The target is a YdhG-like domain-containing protein.

Target sequence: MDKSKIQFKTIDDYIAPFPKNVRNILKELRLAIKETAPKVEETISYGIPTFDLNGRHLVHFAAYKNHIGFYPTQSGIQTFKNDLSSFKTSTGTIQFPLNKPIPFDLIKKIVKFRVKETESRKE

Starting binder sequence: MSAEARYVAALKKERDRLYEEAKKGKLSWRELKKIFEEKLKNAKGKAKELLNDALIIVDKEIENQ

The two are predicted to dock like this:
């Protein structure tokens, strides 16, 4: 079976095959994003949950074996650099370990920043 | 086609070729990440967006290891 051909059409379909504890985290993350940015449109891009605002990617997330990947763009990471000091980051990625509490309050702050940044840009 | 548009088109072709080399194991995903991060340092406009998106894919592949 060629697993590289599995394509999820919805965030529900993406979440469904994960273990229950991971599914609950992903649902809570989805809800946190939607509550903070109620105008986002849900989609799948790059094979992962994606939230679009004004036709642009706002944030993404994905689940891996031992962590959640959160993708708030370079500016989201740079702006919150001090708050992210205890997490593994790269240019556009934050890793949240599954064996530690997910910092939903920080995630909401990053999403709120990304909404303000996106709404201030020309359409 | 403007100079920017030609550069972005060439960058898309290079991105796709490098993805295939990484899939074949001729280039590691971590090596490809460094290549895209270096290109991103001076990227503007659509080239910057393309490279940011390319890094999401590369990071996803690394994190699946």
């Amino acid at each position: 079976m060629d697993k590289s051909k599995i394509q999820f059409k919805t965030i529900d379909d993406y979440i469904a095959p994960f273990p229950k504890n991971v599914r609950n985290i992903l649902k809570e993350l989805r809800l946190a994003i939607k509550e903070t940015a109620p105008k986002v449109e849900e989609t799948i891009s790059y094979g992962i949950p994606t939230f679009d605002l004004n036709g642009r990617h706002l944030v993404h997330f994905a689940a891996y074996k031992n962590h959640i990947g959160f993708y708030p763009t370079q500016s989201g990471i740079q702006t919150f650099k001090n708050d992210l000091s205890s997490f593994k980051t790269s240019t556009g990625t934050i890793q949240f370990p599954l064996n530690k509490p997910i910092p939903f309050d920080l995630i909401k702050k990053i999403v709120k920043f990304r909404v303000k940044e996106t709404e201030s840009r020309k359409e | 086609m403007s100079a920017e548009a030609r550069y972005v088109a060439a960058l898309k072709k290079e991105r796709d070729r490098l993805y295939e080399e990484a899939k074949k194991g001729k280039l590691s995903w971590r090596e490809l990440k460094k290549i895209f991060e270096e290109k991103l340092k001076n990227a503007k406009g659509k080239a910057k967006e393309l490279l940011n998106d390319a890094l999401i894919i590369v990071d996803k592949e690394i994190e699946n290891q």

Every structure and binding outcome here is a computed prediction, not a measurement.

What happens with K60->E, which reverses the charge of a binder lysine that rests against target Y64?

Result: Predicted binding is about the same, and the starting sequence remains the baseline. The binder adopts a different pose, with E60 touching target Y64, Y71 and T93 and hydrogen bonding to H67. The new arrangement may simply be as good as the old.

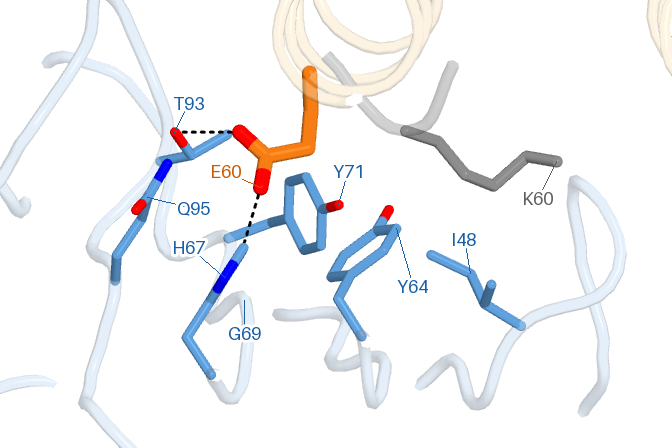
K60->E, with the old side chain in gray, the new one in orange and target residues, including Y64, H67, Y71 and T93, in blue. The close-ups each come from a single predicted structure, whose polar contacts are dashed; the text follows the consensus of the predictions, so the two can differ.

Binder E63, on helix 3, lies against target Y64 and H67 and hydrogen bonds to H67 and Y71. What does E63->R do?

Result: Expected affinity hardly moves, and the baseline stands. Arginine keeps the packing but loses both hydrogen bonds. Binder D59 switches its bonding to target Y71, and binder K60 reaches the target Y46 backbone, which may compensate.

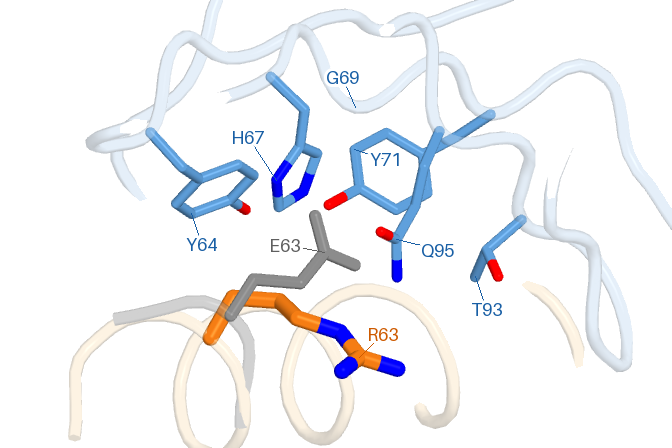
E63->R beside target Y64, H67 and Y71.

In the middle of helix 3, binder L55 touches target T91, and binder I56 sits against target H60 and Y71. How does a design with L55->A and I56->R fare?

Result: It is predicted to bind more weakly and is set aside. No reliable pose emerges, so contacts cannot explain the loss, though both substitutions give up hydrophobic surface.

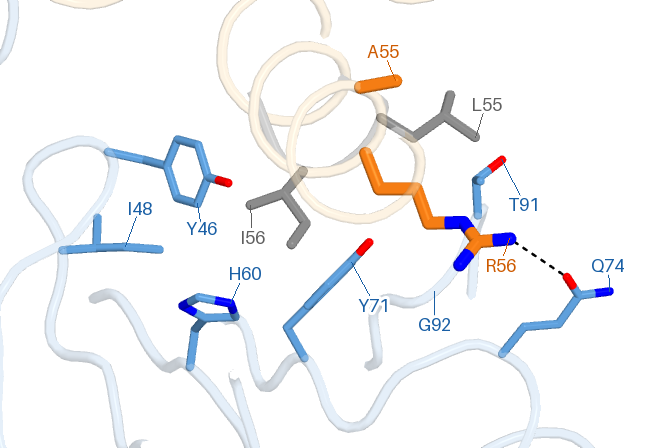
L55->A and I56->R, with target H60, Y71 and T91.

What if I56->D is paired with D53->E, which lengthens a binder residue that both touches and hydrogen bonds to target Y46?

Result: The pair is expected to reduce affinity and is dropped. Again the pose is too uncertain to read. Charge may be unwelcome at binder position 56, but neither design tests that alone.

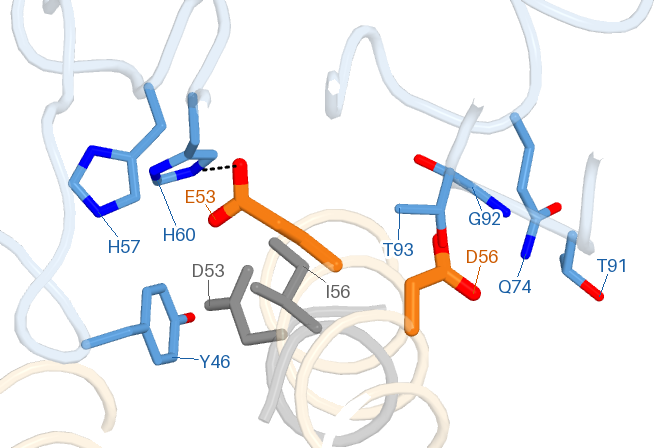
D53->E and I56->D, with target Y46, H57 and H60.

How does E63->M fare, given that the binder's glutamate hydrogen bonds to target H67 and Y71?

Result: Predicted binding is essentially unchanged, so glutamate stays. Methionine lies against target Y64, H67, T93 and Q95 without those bonds, which suggests they are replaceable.

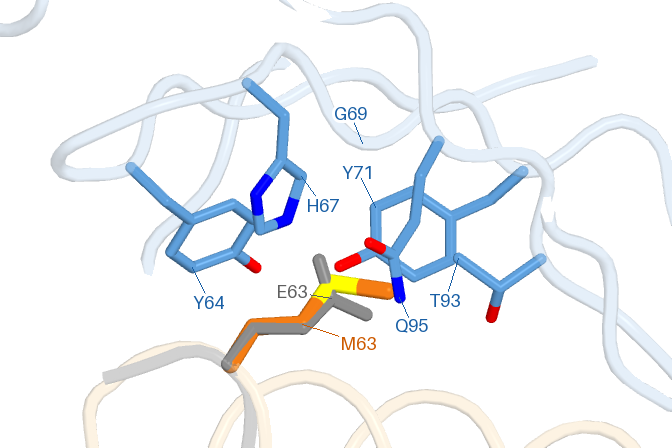
E63->M among target Y64, H67, T93 and Q95.

Binder V58 is on helix 3 but makes no lasting contact with the target. What comes of V58->I?

Result: Modelled affinity stays level, and the baseline is kept. Isoleucine makes no lasting contact either, probably leaving its extra carbon nothing to contribute.

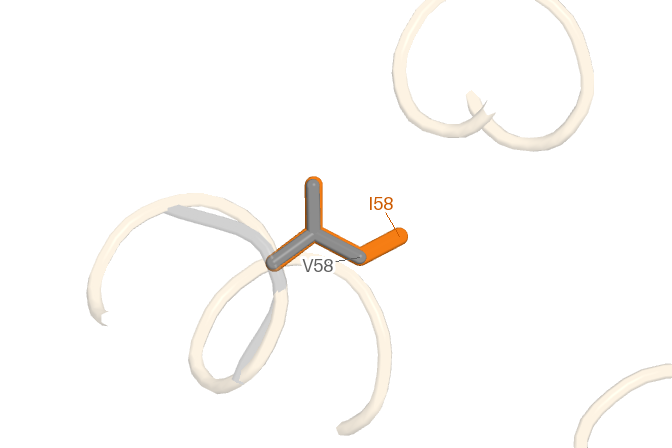
V58->I, with no target residue near enough to show.

Over on helix 2, binder K33 hydrogen bonds to target S90. What does K33->Y do?

Result: This design is predicted to bind much more tightly and becomes the baseline. Tyrosine keeps the bond to target S90, packs against that residue and adds a bond to the G92 backbone. Its rigid ring and hydroxyl plausibly suit this loop better than a flexible lysine. Elsewhere, binder N52 engages target T73 and Q74, while binder D59 trades its bond to target S90 for one to Y71.

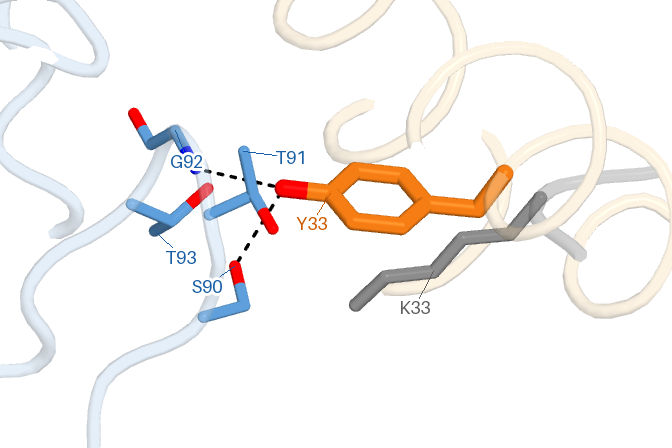
K33->Y beside target S90, T91 and G92.

Suppose Y33->K returns lysine to its place beside that loop, while I56->V shortens the binder side chain touching target H60 and Y71. What follows?

Result: The combination is predicted to impair binding and is not kept. Valine retains both contacts, but lysine keeps only the bond to target S90, and binder D59 and K60 lose their bonds to target Y71 and Y46. Losing tyrosine is the likelier cause, although this design does not separate the two substitutions.

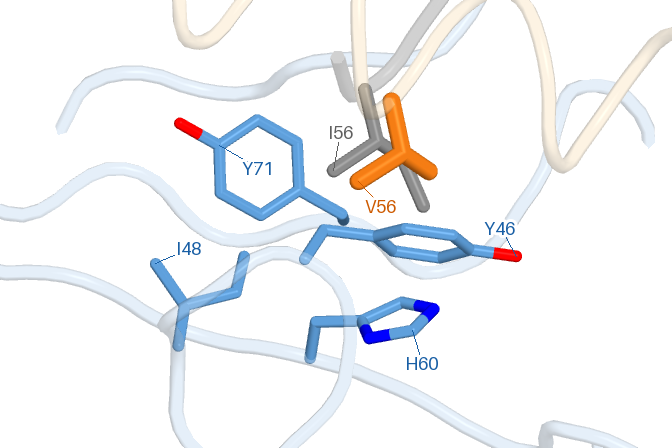
I56->V near target H60 and Y71.

Binder D59 hydrogen bonds to target Y71 and lies against Y71 and T93. What is the effect of D59->W?

Result: The substitution is expected to reduce affinity, so aspartate stays. Tryptophan touches target Y71, S90 and T93 but makes no hydrogen bond, and its bulk apparently does not make up the difference.

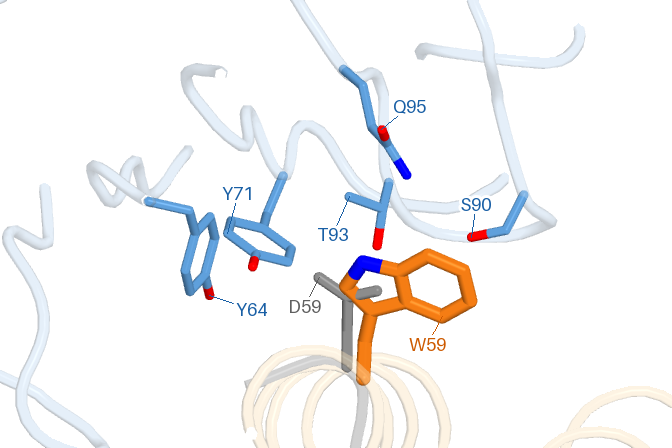
D59->W among target Y71, S90 and T93.

And D59->M, which puts a flexible, nonpolar chain where the aspartate meets target Y71 and T93?

Result: The design is predicted to bind far more weakly and is discarded. Methionine touches both residues without the hydrogen bond. Both replacements point to a need for a small polar group here, with tryptophan's broader contact perhaps softening the loss.

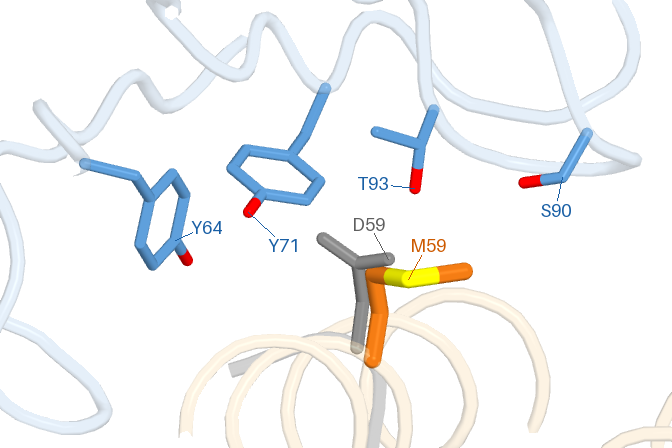
D59->M beside target Y71 and T93.

Binder Y33 reaches target S90 and the G92 backbone. What happens with Y33->V?

Result: This is predicted to impair binding severely, and tyrosine is retained. Valine has no stable contact with the target, presumably being too short to reach the loop. Binder D59 also lets go of target Y71, as it does when lysine returns.

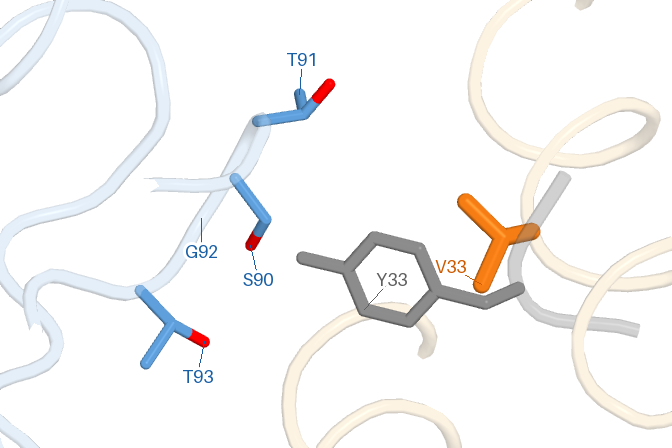
Y33->V, with target S90, T91 and G92.

In this baseline, binder K60 lies along target I48 and hydrogen bonds to the Y46 backbone. How does K60->M compare?

Result: It is expected to reduce affinity sharply, so lysine stays. Methionine preserves the contact with target I48 but has no amino group to donate the bond, and binder D59 loses its hold on target Y71 and T93. The lysine's charged tip seems to matter in this pose.

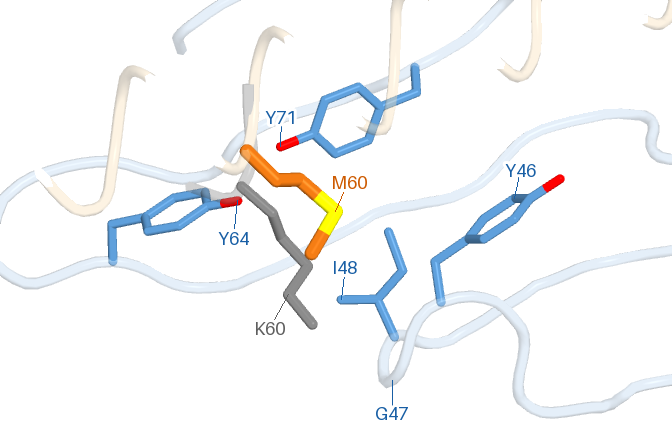
K60->M near target Y46 and I48.

Binder I57 touches target Y46, while binder E63 now touches target Y64 and H67 and hydrogen bonds to Q95. What do I57->V and E63->Q do together?

Result: They are predicted to improve binding, and both enter the baseline. Valine still meets target Y46. Glutamine keeps the packing and bonds to target H67 instead, and binder N64 gains contact with target Y64. Either substitution could be responsible.

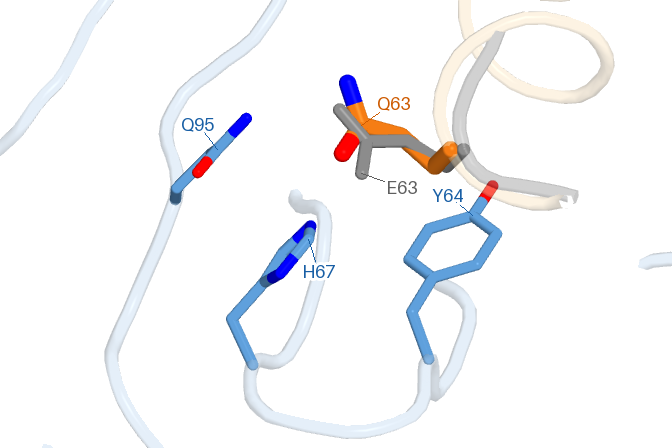
E63->Q beside target Y64, H67 and Q95.

What does V57->F do, placing a ring where the binder's valine meets target Y46?

Result: The design is predicted to bind more weakly, and valine stays. Phenylalanine still touches target Y46, but binder K60 loses its bond to that residue's backbone and its contact with target I48. The larger side chain may crowd the lysine out of position.

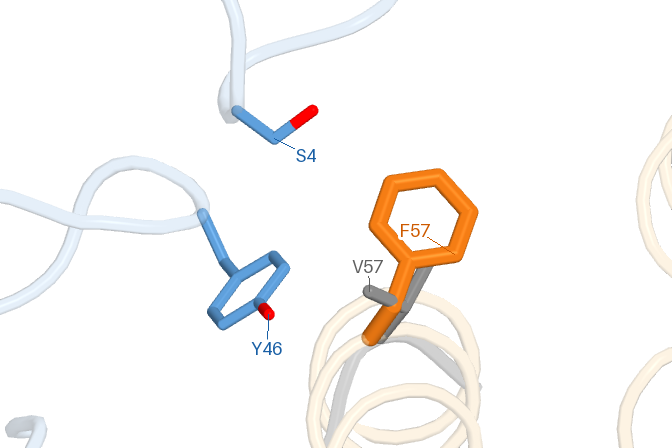
V57->F, with target S4 and Y46.

Binder I56 still sits against target H60 and Y71. What does I56->V do on its own?

Result: It is expected to enhance affinity and joins the baseline. Valine touches the same two residues, so the contacts do not explain the gain; perhaps the smaller group fits more comfortably. This supports attributing the earlier paired loss to Y33->K.

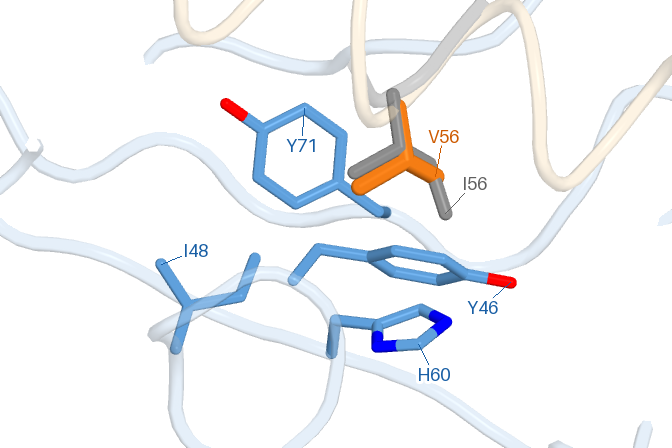
I56->V among target Y46, I48, H60 and Y71.

Binder Q63 touches target Y64 and H67 and hydrogen bonds to the latter. What if Q63->E restores the charge?

Result: Predicted affinity is much the same, and glutamine is kept. Glutamate touches target Y64 and bonds to H67 and Q95. This tolerance hints that I57->V drove the earlier joint gain, though the surrounding sequence has since changed.

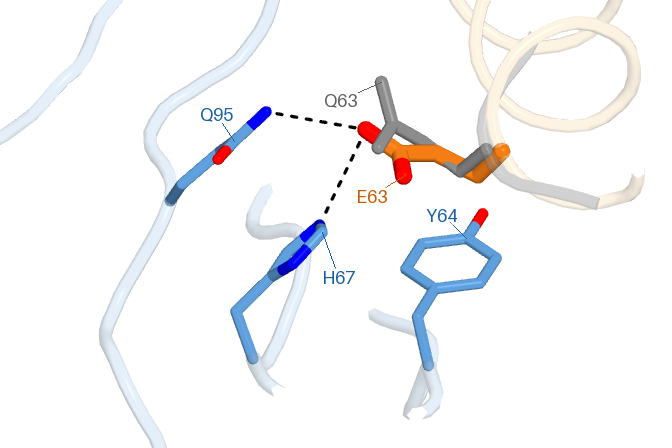
Q63->E beside target Y64, H67 and Q95.

On helix 1, binder A9 has no persistent contact with the target. What does A9->K change?

Result: Expected binding holds steady, as does the baseline. Lysine finds no lasting partner on the target either, which probably explains the indifference.

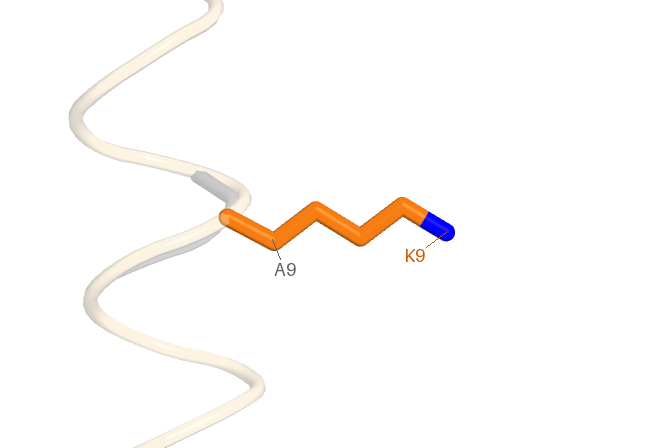
A9->K, with no target residue close enough to show.

Binder K60 now touches target S4, I48 and Y64 and bonds to the Y46 backbone. What does K60->E do in this setting?

Result: The design is predicted to bind much more weakly and is not adopted. The pose shifts, with E60 against target Y64, Y71 and T93 and bonded to Q95. The same substitution is neutral in the starting binder, where lysine lacks the backbone bond, so its cost likely depends on what the lysine is already doing.

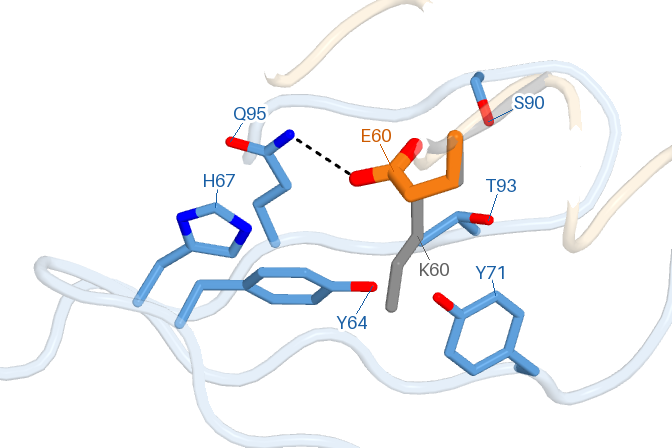
K60->E, with the old binder laid onto the new pose, near target Y64, Y71, T93 and Q95.

The best design carries K33->Y, I56->V, I57->V and E63->Q. It has a confidently modelled interface and is predicted to bind far more tightly than the start.

Its sequence: MSAEARYVAALKKERDRLYEEAKKGKLSWRELYKIFEEKLKNAKGKAKELLNDALVVVDKEIQNQ

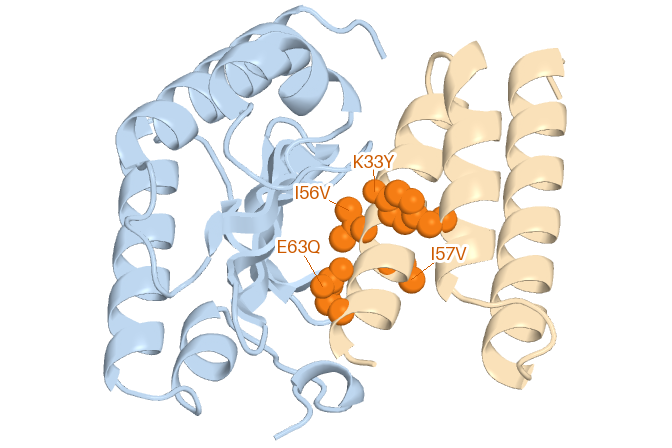
The whole final complex, with the target in pale blue, the binder in pale orange and the side chains that differ from the start as orange spheres.

What, then, does this target want? The predictions favor three hydrogen-bonding anchors on the binder: tyrosine at 33 for the target's S90 to G92 loop, aspartate at 59 for target Y71, and lysine at 60 for the target Y46 backbone. They also favor small hydrophobic side chains on helix 3, with valine at 56 against target H60 and Y71 and, less certainly, valine at 57 against target Y46. Binder position 63 accepts varied chemistry, and the substitutions tried at 9 and 58 make little difference.

The predictions argue against giving up the binder's tyrosine at 33, placing large nonpolar residues at 59 or phenylalanine at 57, and replacing lysine at 60 once its backbone bond has formed. Charge at 56 also looks unfavorable, although it is only tested alongside other substitutions.